# Reading a nanobody interface on a 3-hydroxyacyl-CoA dehydrogenase domain

The target was a 3-hydroxyacyl-CoA dehydrogenase C-terminal domain-containing protein, possibly just one domain of it. Its site was largely helical, with nonpolar and aromatic side chains bordered by loops.

Target sequence: MLPEFGVHPFEARKECTGFIFNRIWAAIKRESLAVVAEGVARPEDVDGMFKSNLGVPAGPFQMMDAVGLDVVLDIENHYADEFPHLPRHVRELLQSYVDAGKLGVKSGEGFYSYRSGA

Starting binder, a 123-residue nanobody: QVQLQESGGGLVQPGGSLRLSCAASGFSFPWYQDNWVRQAPGEGREWVSSINEFIGYIYYADSVKGRFTIARDNVKNTLYLLMDSLKSDDTAVYYCARIDFRRDSPNGLKLSWGQGTQVTVSS

Co-folded model of the target and the binder:
Amino acid sequence: MLPEFGVHPFEARKECTGFIFNRIWAAIKRESLAVVAEGVARPEDVDGMFKSNLGVPAGPFQMMDAVGLDVVLDIENHYADEFPHLPRHVRELLQSYVDAGKLGVKSGEGFYSYRSGA
Amino acid sequence: QVQLQESGGGLVQPGGSLRLSCAASGFSFPWYQDNWVRQAPGEGREWVSSINEFIGYIYYADSVKGRFTIARDNVKNTLYLLMDSLKSDDTAVYYCARIDFRRDSPNGLKLSWGQGTQVTVSS
């Protein structure tokens, strides 16, 4: 009898930073951050397109604010150590938020505001 | 509206173990992140651990890595924090907190808190 109904665990073929889904999600976050860092769109525009086009309840900037931008930055720094060609302007955007104390939900502000009435 | 209730706190000696529970009831959106947040007397809140199974995310603060384990029982809708090798610095009120991802909110998130459970590590 299978121990996990409706879920099939994936086994990575070699050691990677994070599991397979985490790596793909990190790339989505990085490209989303790049769009904002390059002045193409605002965080709410990107999140809106994710929700509208993919039918998900939340976009990448909402997810990053839930995680915490300091944590997101730490994760991106870790990937940059393993993948030296990753763009710097993404981490620089994150660093600017962290330096301003905008860490997301836990600080009351990140890409969005979470103060009263949220 | 989700309602969160912590339990399992208490007095324990250094090096001891505790398991905290947080039962969730009421309405919640299908996507969320669960968190354990602690506050020692006269100090700010420290976000200790988080789990978001929808993106495969688990977080531990450096102060607790290797000693604490976060887990969920999705059948019971219950969040756990397994605390081992407890130290006096772990003394705090521990809160569970849920971040619900709402499609129709301008900021897209709703934060809900439990009432807290006291953990005291003392010889």

Every structure and binding effect described here was computed, not measured. Residues are numbered sequentially along each chain, and belong to the binder unless assigned to the target.

In the starting model, CDR1 lay against target V56, P57, M63 and A66, and CDR2 covered target W25, M63, V67 and V71. CDR3 stretched from target K51 to Y114, while framework W47 met target K106. Each variant was compared with the parent sequence, the best design up to that point.

## I99->V and F101->H

Introduced together into CDR3, I99->V and F101->H lowered the predicted affinity. I99 had rested on target A66 and V105, and F101 on target A58, M63 and A66. A shorter chain and a more polar ring may have suited this nonpolar patch less well, but the variant could not be placed reliably, and neither edit could be blamed alone. Both were dropped.

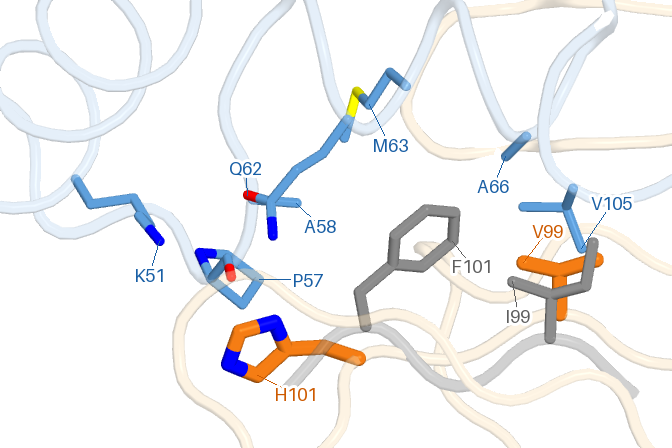
F101->H and I99->V near target A58, M63, A66 and V105, with old side chains gray, new ones orange and target residues blue. Each close-up shows one of several predicted models, with close polar atoms joined by dashes; the text follows the consensus of the predictions, so the two can differ.

## W31->I and G56->S

Predicted binding improved after W31->I in CDR1 and G56->S in CDR2, and both entered the parent sequence. The tryptophan had covered target V56, P57 and M63, of which isoleucine kept only P57. G56 had grazed target N22, and serine grazed target F21 too, while F101 picked up target Q62. These contacts did not clearly explain the gain or show which edit supplied it.

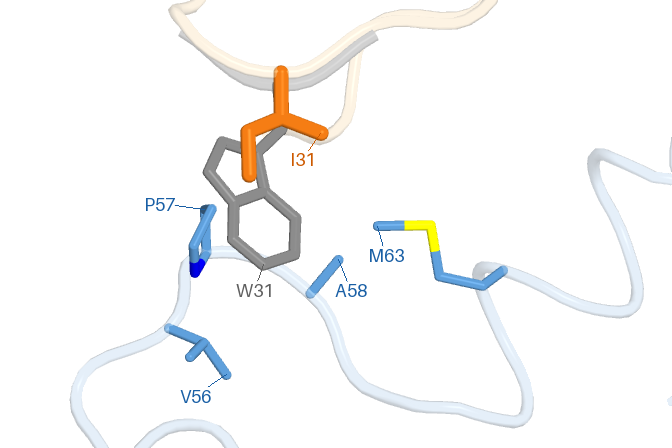
W31->I beside target V56, P57, A58 and M63.

## L109->I

The model indicated that L109->I left the interface about as strong as before. Either isomer sat against target Y114, suggesting that this CDR3 contact tolerated a change in branching. The parent sequence kept leucine.

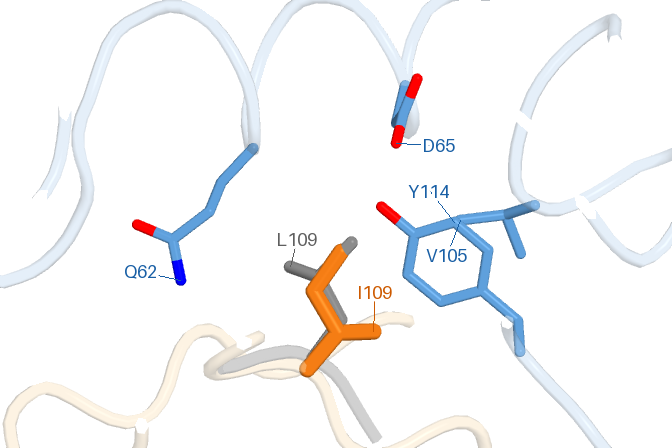
L109->I with target Q62, D65, V105 and Y114.

## Q33->V

If Q33->V were made, the prediction ran, binding would be severely compromised. This CDR1 glutamine had both leaned on target A66 and hydrogen-bonded to its backbone. Valine's short hydrocarbon side chain cannot make that bond, a likely cause, although the variant gave no dependable structure to inspect. Q33 stayed.

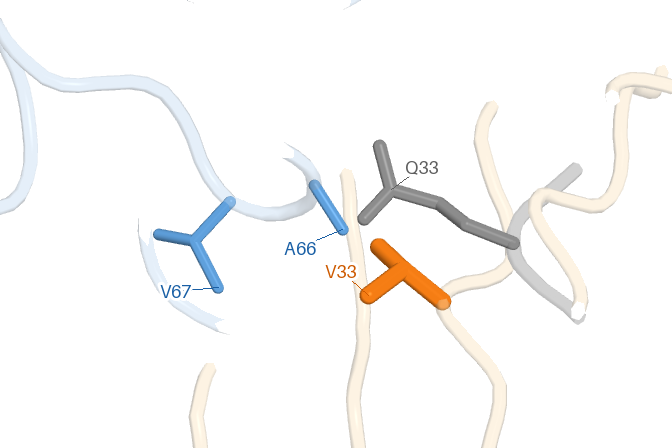
Q33->V next to target A66 and V67.

## F101->Y

Carrying F101->Y, the modelled complex appeared far less stable than that of the parent sequence. The CDR3 phenyl ring had nestled among target A58, Q62, M63 and A66. The tyrosine variant's placement was uncertain, but its added hydroxyl may have found neither room nor a hydrogen-bond partner there. The edit was discarded.

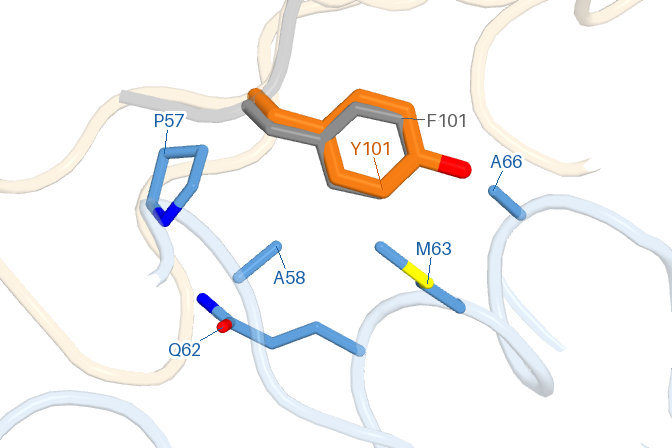
F101->Y among target A58, Q62, M63 and A66.

## Y59->M

Set against the parent sequence, Y59->M was predicted to bind far worse and was not kept. The CDR2 tyrosine had lain on target V71, and with methionine no convincing binding arrangement emerged. A flexible chain was perhaps a poor substitute for a flat, rigid ring.

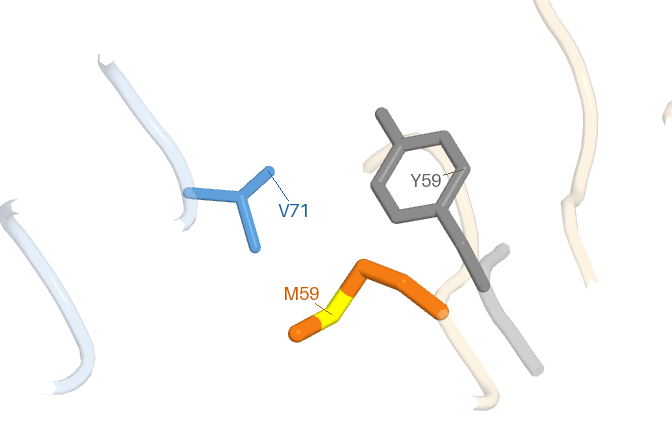
Y59->M beside target V71.

## R102->V

Placed in CDR3, R102->V raised the predicted affinity and joined the parent sequence. Neither side chain made lasting contact with the target, so the contacts offered no explanation. An indirect effect through loop conformation or the removal of a positive charge was possible.

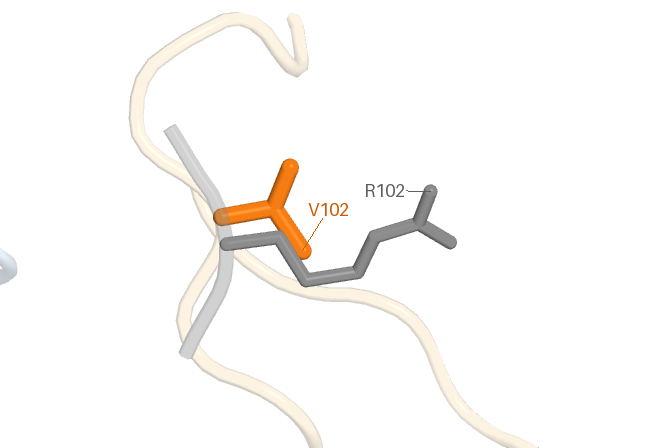
R102->V, with no target residue near enough to be drawn.

## N107->H

Computed binding fell after N107->H in CDR3. Asparagine had touched target Y112 and Y114 and hydrogen-bonded to the backbone of target S113. Histidine held only target Y112, probably because its larger ring fitted that loop poorly. A new contact between L111 and target V105 apparently did not compensate, and N107 remained.

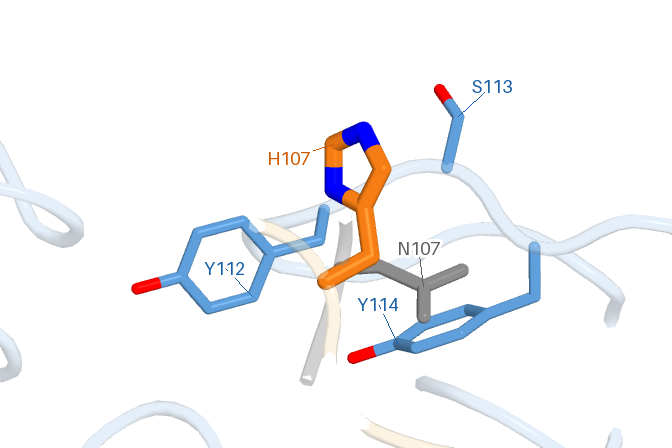
N107->H along target Y112, S113 and Y114.

## N52->I and N107->K

According to the model, N52->I in CDR2 with N107->K in CDR3 greatly weakened the interface. Position 52 merely traded a glancing contact with target M63 for one with target V67. K107 kept target Y112 and hydrogen-bonded through its own backbone to target Q62, but lost target S113 and Y114.

Elsewhere, L109 gained target A66 and L111 gained target V105, while F54 left target M63 and R103 no longer lay against target K51. The lost S113 bond echoed the histidine result, though N52->I may also have contributed. Neither edit was kept.

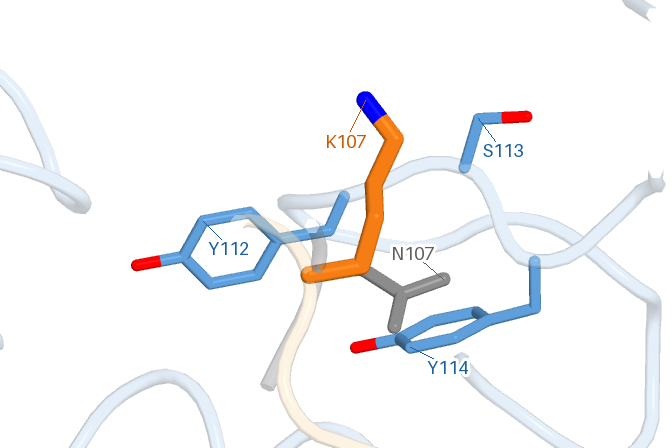
N107->K near target Y112, S113 and Y114.

## Y59->F

Were Y59->F made, binding would be expected to stay about the same. Phenylalanine met target V71 as tyrosine had. Read alongside the methionine variant, this suggested that the ring mattered and the hydroxyl was dispensable. The parent sequence retained tyrosine.

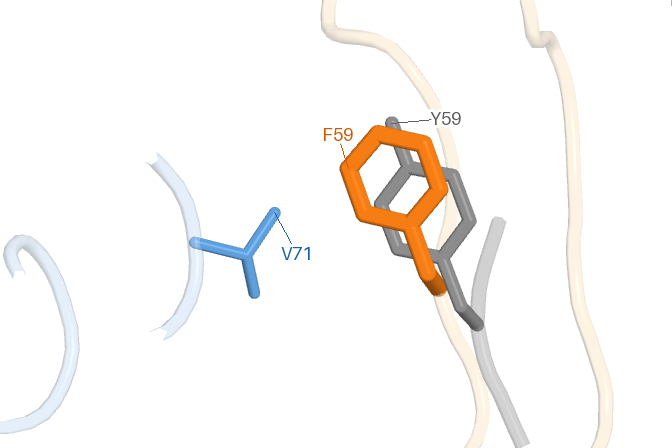
Y59->F beside target V71.

## I31->F and E53->S

With I31->F in CDR1 and E53->S in CDR2, the predicted complex looked much less stable. F31 still reached target P57, and neither residue at position 53 engaged the target consistently. However, the nanobody shifted on the site, and R103 stopped resting on target K51. Bulk at position 31 was a doubtful explanation, since tryptophan had fitted there earlier, and the two effects could not be separated. Both edits were dropped.

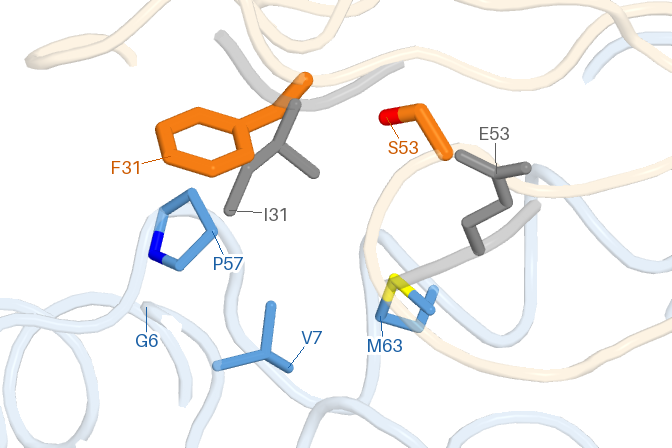
I31->F and E53->S with target G6, V7, P57 and M63.

## S56->Y

Compared with the parent sequence, S56->Y gave better predicted binding and was carried forward. Serine had only brushed target F21 and N22, whereas tyrosine lay against target T17, G18 and F21. Glycine leaves a helix surface open, so the CDR2 ring plausibly gained by covering that spot next to an aromatic neighbor.

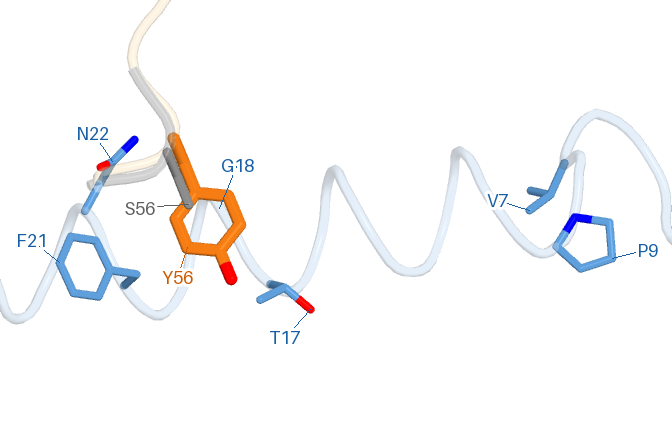
S56->Y near target T17, G18, F21 and N22.

## Y56->V and I99->G

Introducing Y56->V and I99->G sharply reduced the predicted affinity. Valine gave up target T17 and G18 and only skimmed target F21 and N22. Glycine lost the hold of I99 on target A66 and V105, although L109 now reached the latter. Stripping nonpolar surface from both CDR2 and CDR3 probably explained the drop, in unknown shares. The parent sequence stood.

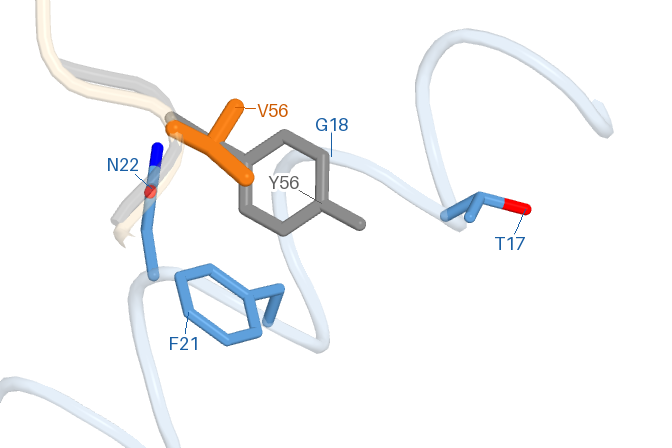
Y56->V near target T17, G18, F21 and N22.

## F54->V and G108->N

Modelled binding was much weaker after F54->V in CDR2 and G108->N in CDR3. F54 had pressed on target M63, whereas valine scarcely reached target F21 and M63. Position 108 stayed at the fringe of target Q62, which F101 now contacted. R103 lost its packing against target K51 and its hydrogen bonds to the backbone of target K51 and V56. Either the missing ring or a less flexible CDR3 could have been responsible, and neither edit was kept.

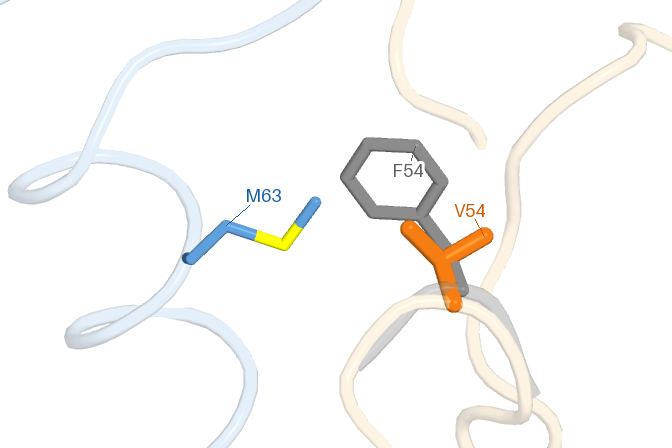
F54->V beside target M63.

## F101->S

In the model, F101->S greatly weakened the interface and was rejected. Serine touched target P57 but abandoned target A58, M63 and A66. R103 lost both its packing and its hydrogen bond at target K51, while the backbone of N107 gained a bond to target Q62. The ring thus seemed to fill the nonpolar patch and help position the rest of CDR3.

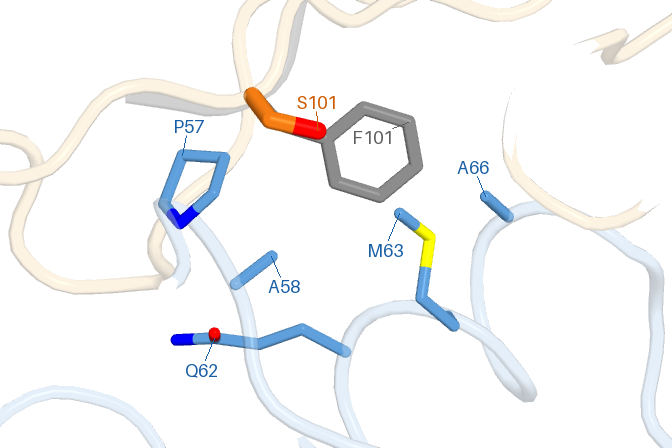
F101->S among target P57, A58, M63 and A66.

## The best design and what the target favored

The best design carried W31->I, R102->V and G56->Y, the last by way of serine. It was predicted to bind far better than the start, with moderate confidence in its interface.

Final sequence: QVQLQESGGGLVQPGGSLRLSCAASGFSFPIYQDNWVRQAPGEGREWVSSINEFIYYIYYADSVKGRFTIARDNVKNTLYLLMDSLKSDDTAVYYCARIDFVRDSPNGLKLSWGQGTQVTVSS

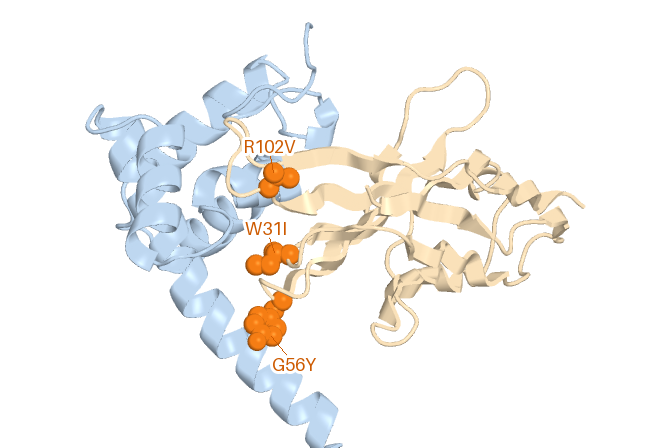
The final complex, with the target pale blue, the binder pale orange and side chains that differ from the start as orange spheres.

The predictions favored nonpolar packing around target M63 and A66, with phenylalanine at binder position 101, where both tyrosine and serine were very costly. F54 and I99 covered the same region, though each was edited only in a pair. Aromatic rings were also favored at position 56, over target T17, G18 and F21, and at position 59, where tyrosine or phenylalanine served against target V71. Position 109 accepted leucine or isoleucine, and position 102 did better with valine than arginine despite making no steady contact.

Around this packing, the favored designs kept polar side chains bonded to the target's backbone: Q33 to target A66, N107 to target S113, and R103 to target K51 and V56. R103 was never edited, but its contacts eroded in several much weaker variants. The predictions argued against replacing those hydrogen-bonding groups, trading the rings at positions 54, 56 and 59 for aliphatic chains, or adding polarity at position 101, with the evidence at 54 and 56 resting partly or wholly on paired edits.